# Designing a minibinder for a BURP domain-containing protein

The target is a BURP domain-containing protein from *Nymphaea colorata*.

Target sequence: MFSIQPHSEHASLTSQTLADCEMPALKGEVKYCATSLESMIDFVVAELGSREIHTVVTSVVNKEEKVKARTYRVGDGGGKVISSKVVACHDVMFPYVVFYCHIFPGTRPYMVPLIADDGSQVNAIALCHFDTSKWNPGHASFQLLGVKPGTVPICHFIVKDLAWVPN

Starting binder: MREDDFTVEALPARLDDGARVVFLLVRRLRDGRILGFPSAAPEELRRPLDELAERLADFFRRNGYRLGNFLI

Here is the predicted structure of the unmutated complex.
């Protein structure tokens, strides 16, 4: 038998993905589980209101020869807003390629220069959600950070996920 | 930090549209990969970083390193 058996951790994550995709959107959220690039792009075009779109990605500015833990600071210019809108597509665990795509009102993408102690730089992409008032109070973000919905912005770096913005 | 796999840094930042935030930069030590963990304003991140590292470890144990659980 060639399968992810029901008792595996992958089977549990697959079931979570199905539940996430089938769950109704939060108030103000628009969501779509894309199983193809074409259908993802159709969703993004519709939600951004533009056919001229691109992804923004975290990139390394200086060459790095090694992978290790470093300390970072945010560069003096701070975070630079990229666009007034963004559609995030999260790579989710499933037997084939699936992206959980959505857009929230009040979410903005930023380019955040991270300067390592060795002088190397990463231009990291972050999303900041400025209106979390309609989010589920049980969302892990609030428990993990010790904050309540609708009180402070929630930001996070994007690494493997796609962030679509208009040109 | 006690956990072998991760570092956690609190990175205060000004955003060019006026907001002030604190990013949590979580990096996996074995490959240096940045993990997309949620962050909040400085006032709400008064907890020590080692306490935050323990909460992250507990989160990973419960959720199997599923960053998609944030879906934000």
């Amino acid at each position: 038998m060639f399968s992810i058996q029901p008792h595996s951790e992958h089977a549990s994550l697959t079931s979570q993905t199905l539940a996430d995709c089938e769950m109704p959107a939060l108030k103000g959220e628009v969501k779509y589980c894309a199983t193809s690039l074409e259908s993802m792009i159709d969703f993004v075009v519709a939600e951004l209101g533009s056919r001229e779109i691109h992804t923004v990605v975290t990139s390394v500015v200086n060459k790095e020869e090694k992978v290790k833990a470093r300390t970072y600071r945010v560069g003096d210019g701070g975070g630079k807003v990229i666009s007034s809108k963004v559609v995030a597509c999260h790579d989710v665990m499933f037997p084939y390629v699936v992206f959980y795509c959505h857009i929230f009102p009040g979410t903005r993408p930023y380019m955040v220069p991270l300067i390592a102690d060795d002088g190397s730089q990463v231009n990291a992409i972050a999303l900041c959600h400025f209106d979390t008032s309609k989010w589920n109070p049980g969302h892990a973000s609030f428990q993990l950070l010790g904050v309540k919905p609708g009180t402070v912005p929630i930001c996070h770096f994007i690494v493997k996920d796609l962030a679509w913005v208009p040109n | 930090m006690r956990e072998d796999d991760f570092t956690v840094e609190a990175l205060p930042a000004r955003l060019d549209d006026g907001a002030r935030v604190v990013f949590l930069l979580v990096r996996r030590l074995r490959d240096g990969r940045i993990l997309g963990f949620p962050s909040a304003a400085p006032e709400e991140l008064r907890r020590p970083l080692d306490e935050l590292a323990e909460r992250l470890a507990d989160f990973f144990r419960r959720n199997g390193y599923r960053l998609g659980n944030f879906l934000i």

Every structure and verdict here comes from computation, not from measured binding.

## Variant 1: Gln27, Ile38, Ser72

Q: How does the binder fare with glutamine in place of Arg27, isoleucine in place of Pro38 and serine in place of Ile72?

A: The mutations are predicted to be tolerated, and the starting design remains the incumbent. Gln27 hydrogen-bonds to the target's Arg70 backbone and Ile38 reaches its Ile154, while the terminal serine gives up target His129, Trp135, His139 and His156 for His90. Gains and losses may cancel.

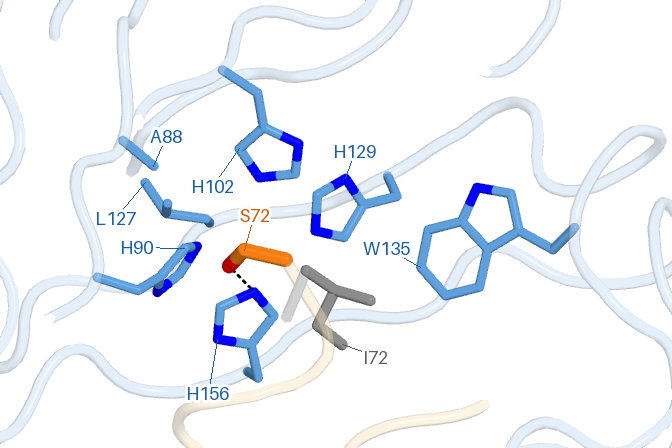
Serine in place of Ile72 near target His90, His129 and Trp135, with the old side chain gray, the new orange and target residues blue. These views use one predicted model apiece and draw its polar contacts as dashes; the text goes by what most predictions agree on, which may be fewer bonds.

## Variant 2: Met27, Ile29

Q: What about methionine in place of Arg27 and isoleucine in place of Leu29?

A: The score is about level, so the incumbent stays. Met27 keeps arginine's contact with target Tyr72 and adds Ala69 and Arg70, suggesting that the charge is dispensable. Loop position 29 only grazes the target either way.

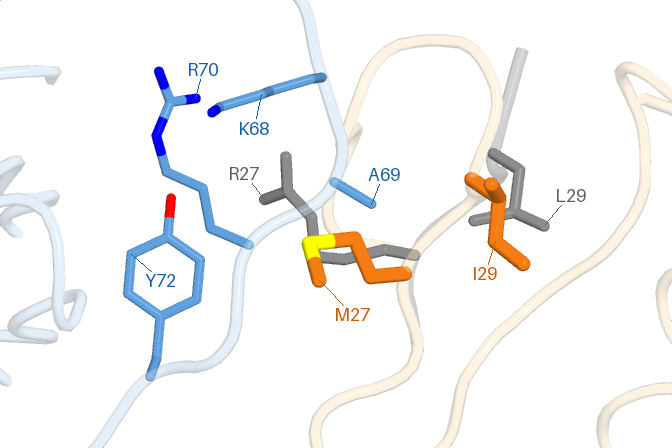
Methionine in place of Arg27 and isoleucine in place of Leu29, with target Lys68, Ala69, Arg70 and Tyr72.

## Variant 3: Ile14, Ile25, Ser41, Lys66

Q: What follows from isoleucine in place of both Arg14 and Leu25, serine in place of Ala41 and lysine in place of Arg66?

A: The variant scores far below the incumbent and has no reliable pose. Leu25, on the second strand, lies against target Tyr72, Leu114 and Phe157. Isoleucine branches nearer the backbone and may fit poorly, though the other mutations could be responsible.

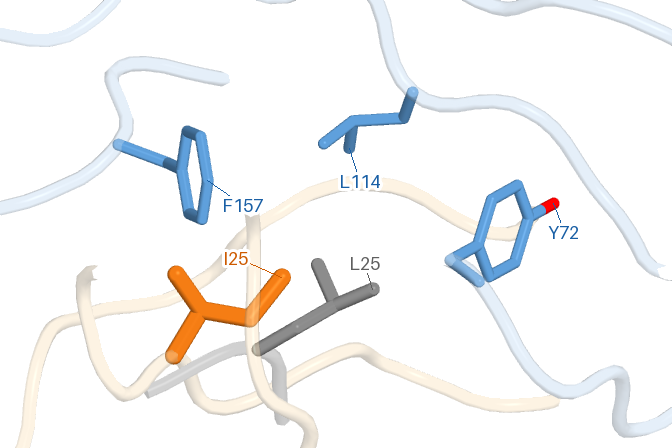
Isoleucine in place of Leu25, overlaid on the earlier pose beside target Tyr72, Leu114 and Phe157.

## Variant 4: Ala37, Ile38, Arg69

Q: What happens with alanine in place of Phe37, isoleucine in place of Pro38 and arginine in place of Asn69?

A: This is a better predicted binder and becomes the incumbent. On the third strand, Phe37's contact with target Leu144 gives way to backbone pairing between Ala37 and target Phe157, while Ile38 meets target Leu145 and Ile154. Helical position 69, formerly marginal, forms a salt bridge with target Asp20. Both strand pairing and charge may contribute.

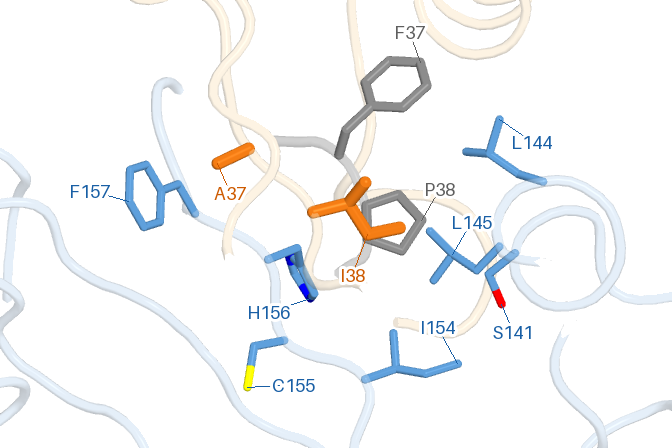
Alanine in place of Phe37 and isoleucine in place of Pro38, with target Leu144, Leu145, Ile154 and Phe157.

## Variant 5: Trp9, Lys15, Gln55, His66

Q: And tryptophan in place of Glu9, lysine in place of Leu15, glutamine in place of Arg55 and histidine in place of Arg66?

A: The set is predicted to be severely damaging, leaving no trustworthy pose. Lysine puts a charge where leucine rests on target Tyr110, and glutamine may be too short for arginine's hydrogen bonds to the target backbone at Gln143 and Leu144.

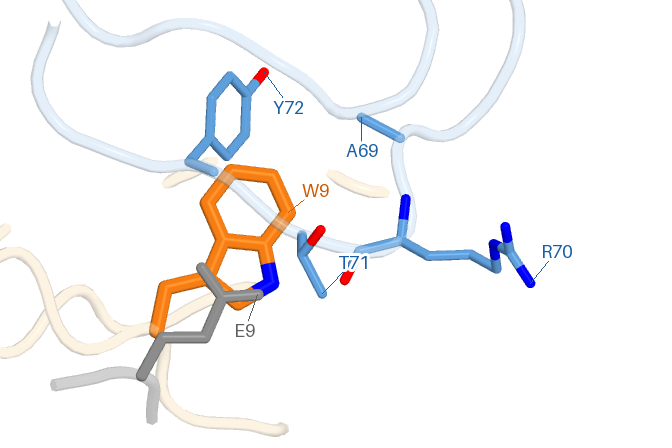
Tryptophan in place of Glu9, overlaid on the earlier pose beside target Arg70, Thr71 and Tyr72.

## Variant 6: Tyr6, Gln9, Met21, Ala39

Q: What comes of tyrosine in place of Phe6, glutamine in place of Glu9, methionine in place of Val21 and alanine in place of Ser39?

A: They are predicted to improve binding, and all are carried forward. Valine only brushes target Cys155, whereas the longer methionine spans Pro153, Ile154 and Cys155, plausibly adding hydrophobic burial. Gln9 hydrogen-bonds to the target's Tyr72 backbone. Ala39 still pairs with target Cys155 without serine's hydroxyl, and Tyr6 makes no lasting contact.

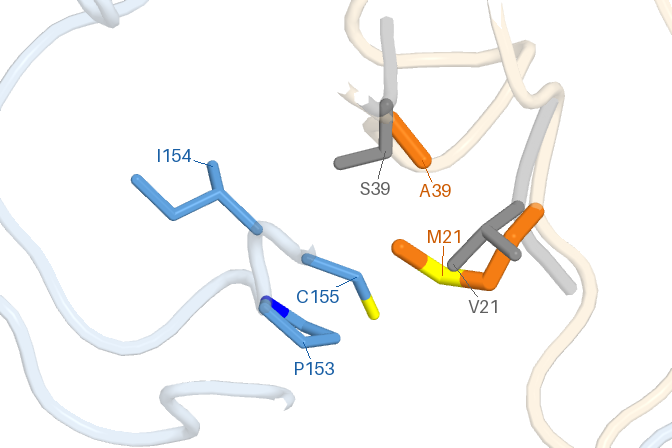
Methionine in place of Val21 and alanine in place of Ser39, with target Pro153, Ile154 and Cys155.

## Variant 7: Asn17, Tyr21, Tyr24

Q: How about asparagine in place of Asp17 and tyrosine in place of both Met21 and Leu24?

A: The result is inferior by the score. Neutral Asn17 loses the loop's salt bridge to target Arg108 and hydrogen bond to Tyr110, a likely cost. Tyr21 misses target Ile154, and position 24 contributes little before or after.

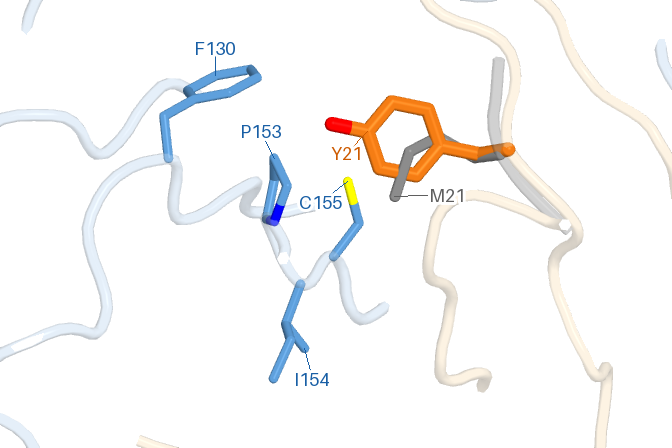
Tyrosine in place of Met21, with target Pro153, Ile154 and Cys155.

## Variant 8: Pro16, Val21, Phe37, Ser39

Q: What results from proline in place of Asp16, valine in place of Met21, phenylalanine in place of Ala37 and serine in place of Ala39?

A: This is a much poorer predicted binder. Proline, which lacks a backbone NH, loses Asp16's hydrogen bonds to target Gly79 and Val81, and binder Arg14 also unpairs from Gly79. Val21 loses methionine's packing. Positions 37 and 39 stay paired, so suspicion falls more on 16 and 21.

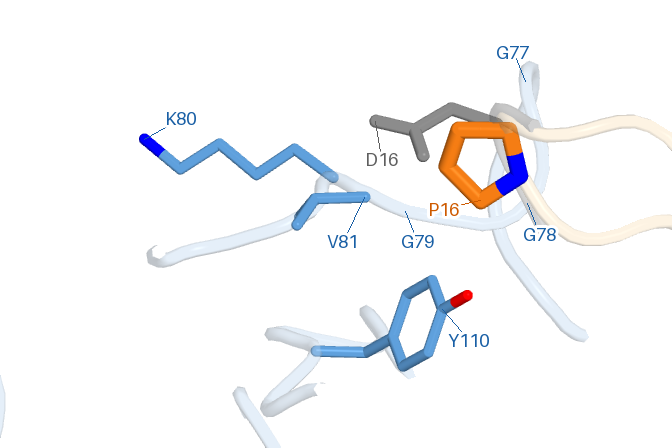
Proline in place of Asp16, with target Gly79, Lys80, Val81 and Tyr110.

## Variant 9: Tyr34, Tyr69

Q: What does tyrosine do in place of both Ile34 and Arg69?

A: The pair scores below the incumbent. Loop position 34 trades target Tyr72 and Val122 for Thr58 and Phe157. Uncharged Tyr69 cannot keep the salt bridge to target Asp20 and hardly engages the surface, which may explain the decline.

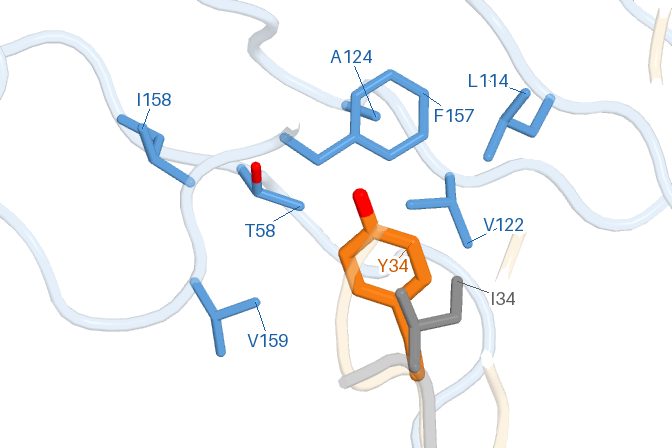
Tyrosine in place of Ile34, with target Thr58, Val122 and Phe157.

## Variant 10: Pro16, Phe37, Ser39, Pro46

Q: What about proline in place of both Asp16 and Arg46, phenylalanine in place of Ala37 and serine in place of Ala39?

A: They are predicted to impair binding greatly. Pro16 again forfeits the hydrogen bonds to target Gly79 and Val81, and Phe37 no longer pairs with target Phe157, although Pro46 gains target Leu145. Methionine remains at 21, so this drop needs no valine there.

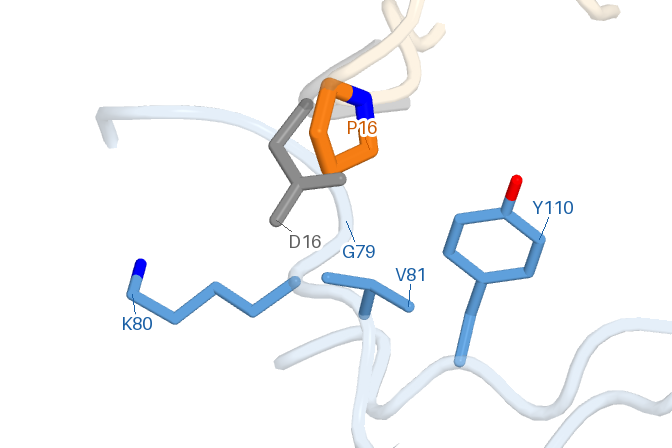
Proline in place of Asp16, beside target Gly79, Lys80 and Val81.

## Variant 11: Val15, Met25, Ala34

Q: What follows from valine in place of Leu15, methionine in place of Leu25 and alanine in place of Ile34?

A: The score falls far below the incumbent's, with no dependable pose. In the incumbent, these residues cover target Tyr110, Tyr72, Phe157 and Val122. Shrinking two and reshaping the third probably weakens that hydrophobic fit.

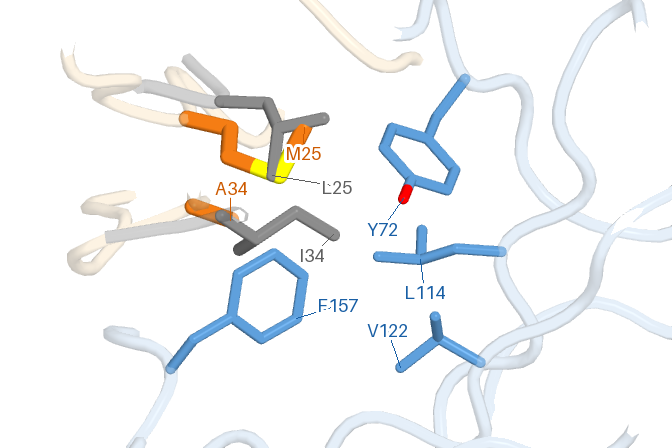
Methionine in place of Leu25 and alanine in place of Ile34, with target Tyr72, Leu114, Val122 and Phe157.

## Variant 12: Gln27, Ala35

Q: How do glutamine in place of Arg27 and alanine in place of Leu35 fare?

A: The pair is predicted to be advantageous and gives the new incumbent. Gln27 keeps arginine's contacts with target Tyr72 and the Arg70 backbone, and packs against Ala69 instead of hydrogen-bonding to it. Position 35 still only skims target Val159. These contacts do not explain the gain, and Gln27 also appears in the level-scoring variant 1.

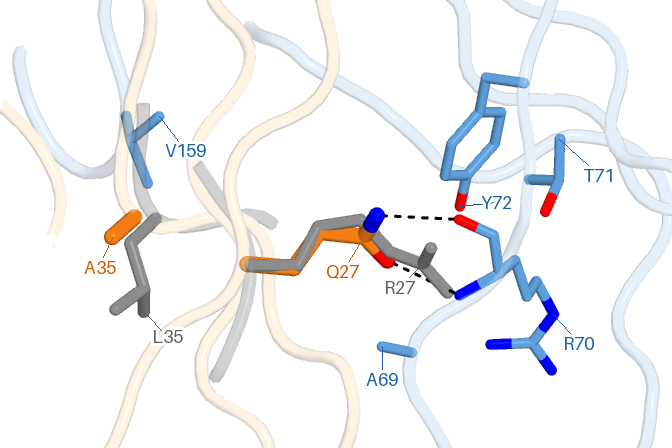
Glutamine in place of Arg27 and alanine in place of Leu35, with target Ala69, Arg70, Tyr72 and Val159.

## Variant 13: Thr14, Tyr27, Phe36, Phe69

Q: What happens with threonine in place of Arg14, tyrosine in place of Gln27 and phenylalanine in place of both Gly36 and Arg69?

A: The variant is far inferior by the score, and its pose moves. Thr14 and Tyr27 preserve the hydrogen bonds to the target backbone. Phe69 loses arginine's contacts, by now with target Val159 and Asp161. Phe36 touches target Met1 and may be too bulky for glycine's place near Phe157.

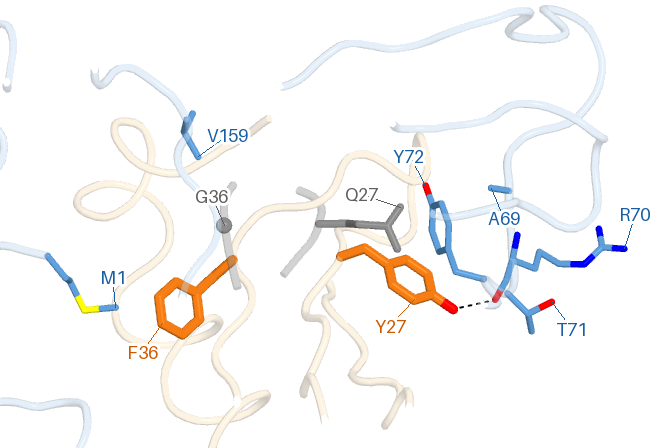
Tyrosine in place of Gln27 and phenylalanine in place of Gly36, with target Met1, Arg70, Tyr72 and Val159.

## Variant 14: Arg37, Trp39

Q: And arginine in place of Ala37 with tryptophan in place of Ala39?

A: Predicted binding is heavily impaired. Arg37 hydrogen-bonds to target His90, and Trp39 packs widely, including against target Trp135 and His156. Yet both lose their backbone pairing, and binder Ala40 takes over target Cys155. The bulk seems to push the strand out of register.

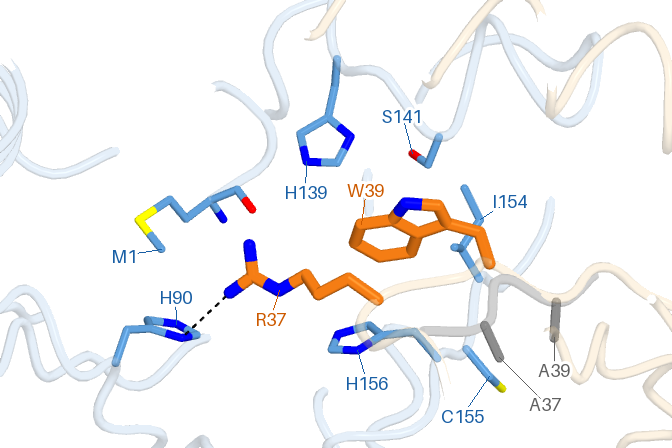
Arginine in place of Ala37 and tryptophan in place of Ala39, with the old binder overlaid on the new pose near target His90, Cys155 and His156.

## Variant 15: Val23, Phe37, Arg43, Phe67

Q: What comes of valine in place of Phe23, phenylalanine in place of both Ala37 and Leu67, and arginine in place of Glu43?

A: The combination scores far below the incumbent. Small Val23 keeps target Phe157 but loses Ala126 and Cys155. The third strand slips, perhaps under Phe37's bulk, so binder positions 36 and 38 do the pairing. Phe67 loses target Leu13, while position 43 stays off the interface.

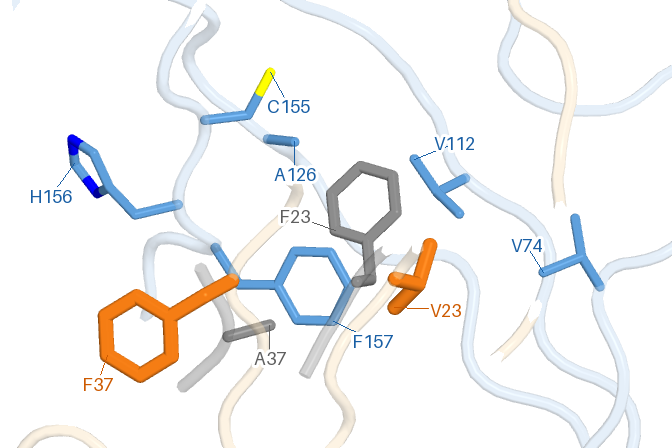
Valine in place of Phe23 and phenylalanine in place of Ala37, with target Ala126, Cys155 and Phe157.

## Variant 16: Gln11, Arg21, Ser40

Q: What about glutamine in place of Leu11, arginine in place of Met21 and serine in place of Ala40?

A: The mutations are predicted to be very damaging, and the pose changes. Gln11 keeps contact with target Tyr72 and adds a hydrogen bond, while position 40 remains peripheral. Arg21 loses the packing across target Pro153 to Cys155, a patch that probably disfavors charge.

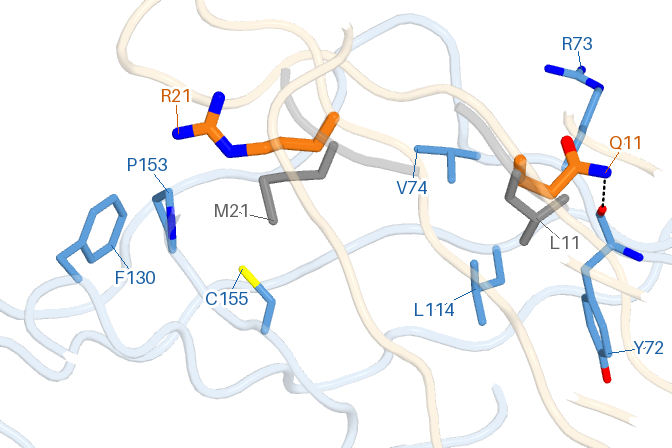
Glutamine in place of Leu11 and arginine in place of Met21, with target Tyr72, Arg73, Pro153 and Cys155.

## What the target wants

Variant 12, which also carries the mutations of variants 4 and 6, is the best design. It scores far above the start and has a confidently predicted interface.

Final binder: MREDDYTVQALPARLDDGARMVFLLVQRLRDGRIAGAIAAAPEELRRPLDELAERLADFFRRNGYRLGRFLI

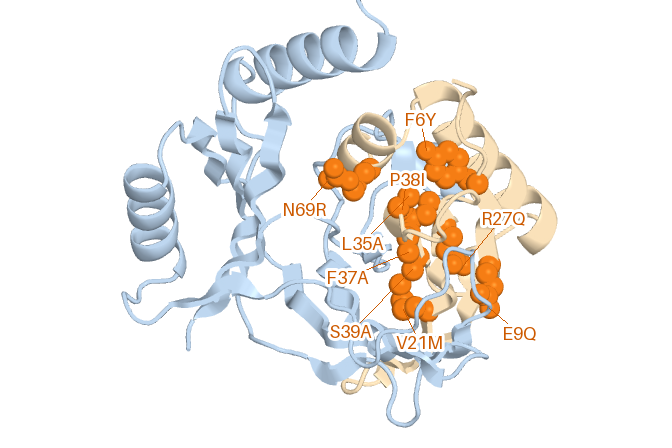
The final complex, with the target pale blue, the binder pale orange and side chains that differ from the start as orange spheres.

Because mutations come in groups, single-position preferences are inferences. The predictions favor backbone pairing in two places: binder positions 14 and 16 with target Gly79, and small residues at 37 and 39 with target Phe157 and Cys155.

They also favor hydrophobic side chains on the binder's strands: Leu15 against target Tyr110, Met21 along Pro153 to Cys155, Phe23 and Leu25 around Phe157, and Ile38 against Leu145. At the edges, the binder's Gln9 and Gln27 hydrogen-bond to the target backbone, Asp17 pairs with target Arg108, and Arg69 finds a target aspartate.

By these predictions, avoid proline at 16, bulk at 36, 37 and 39, smaller residues at 15, 21, 23 and 34, charge at 15 or 21, and loss of charge at 17 or 69.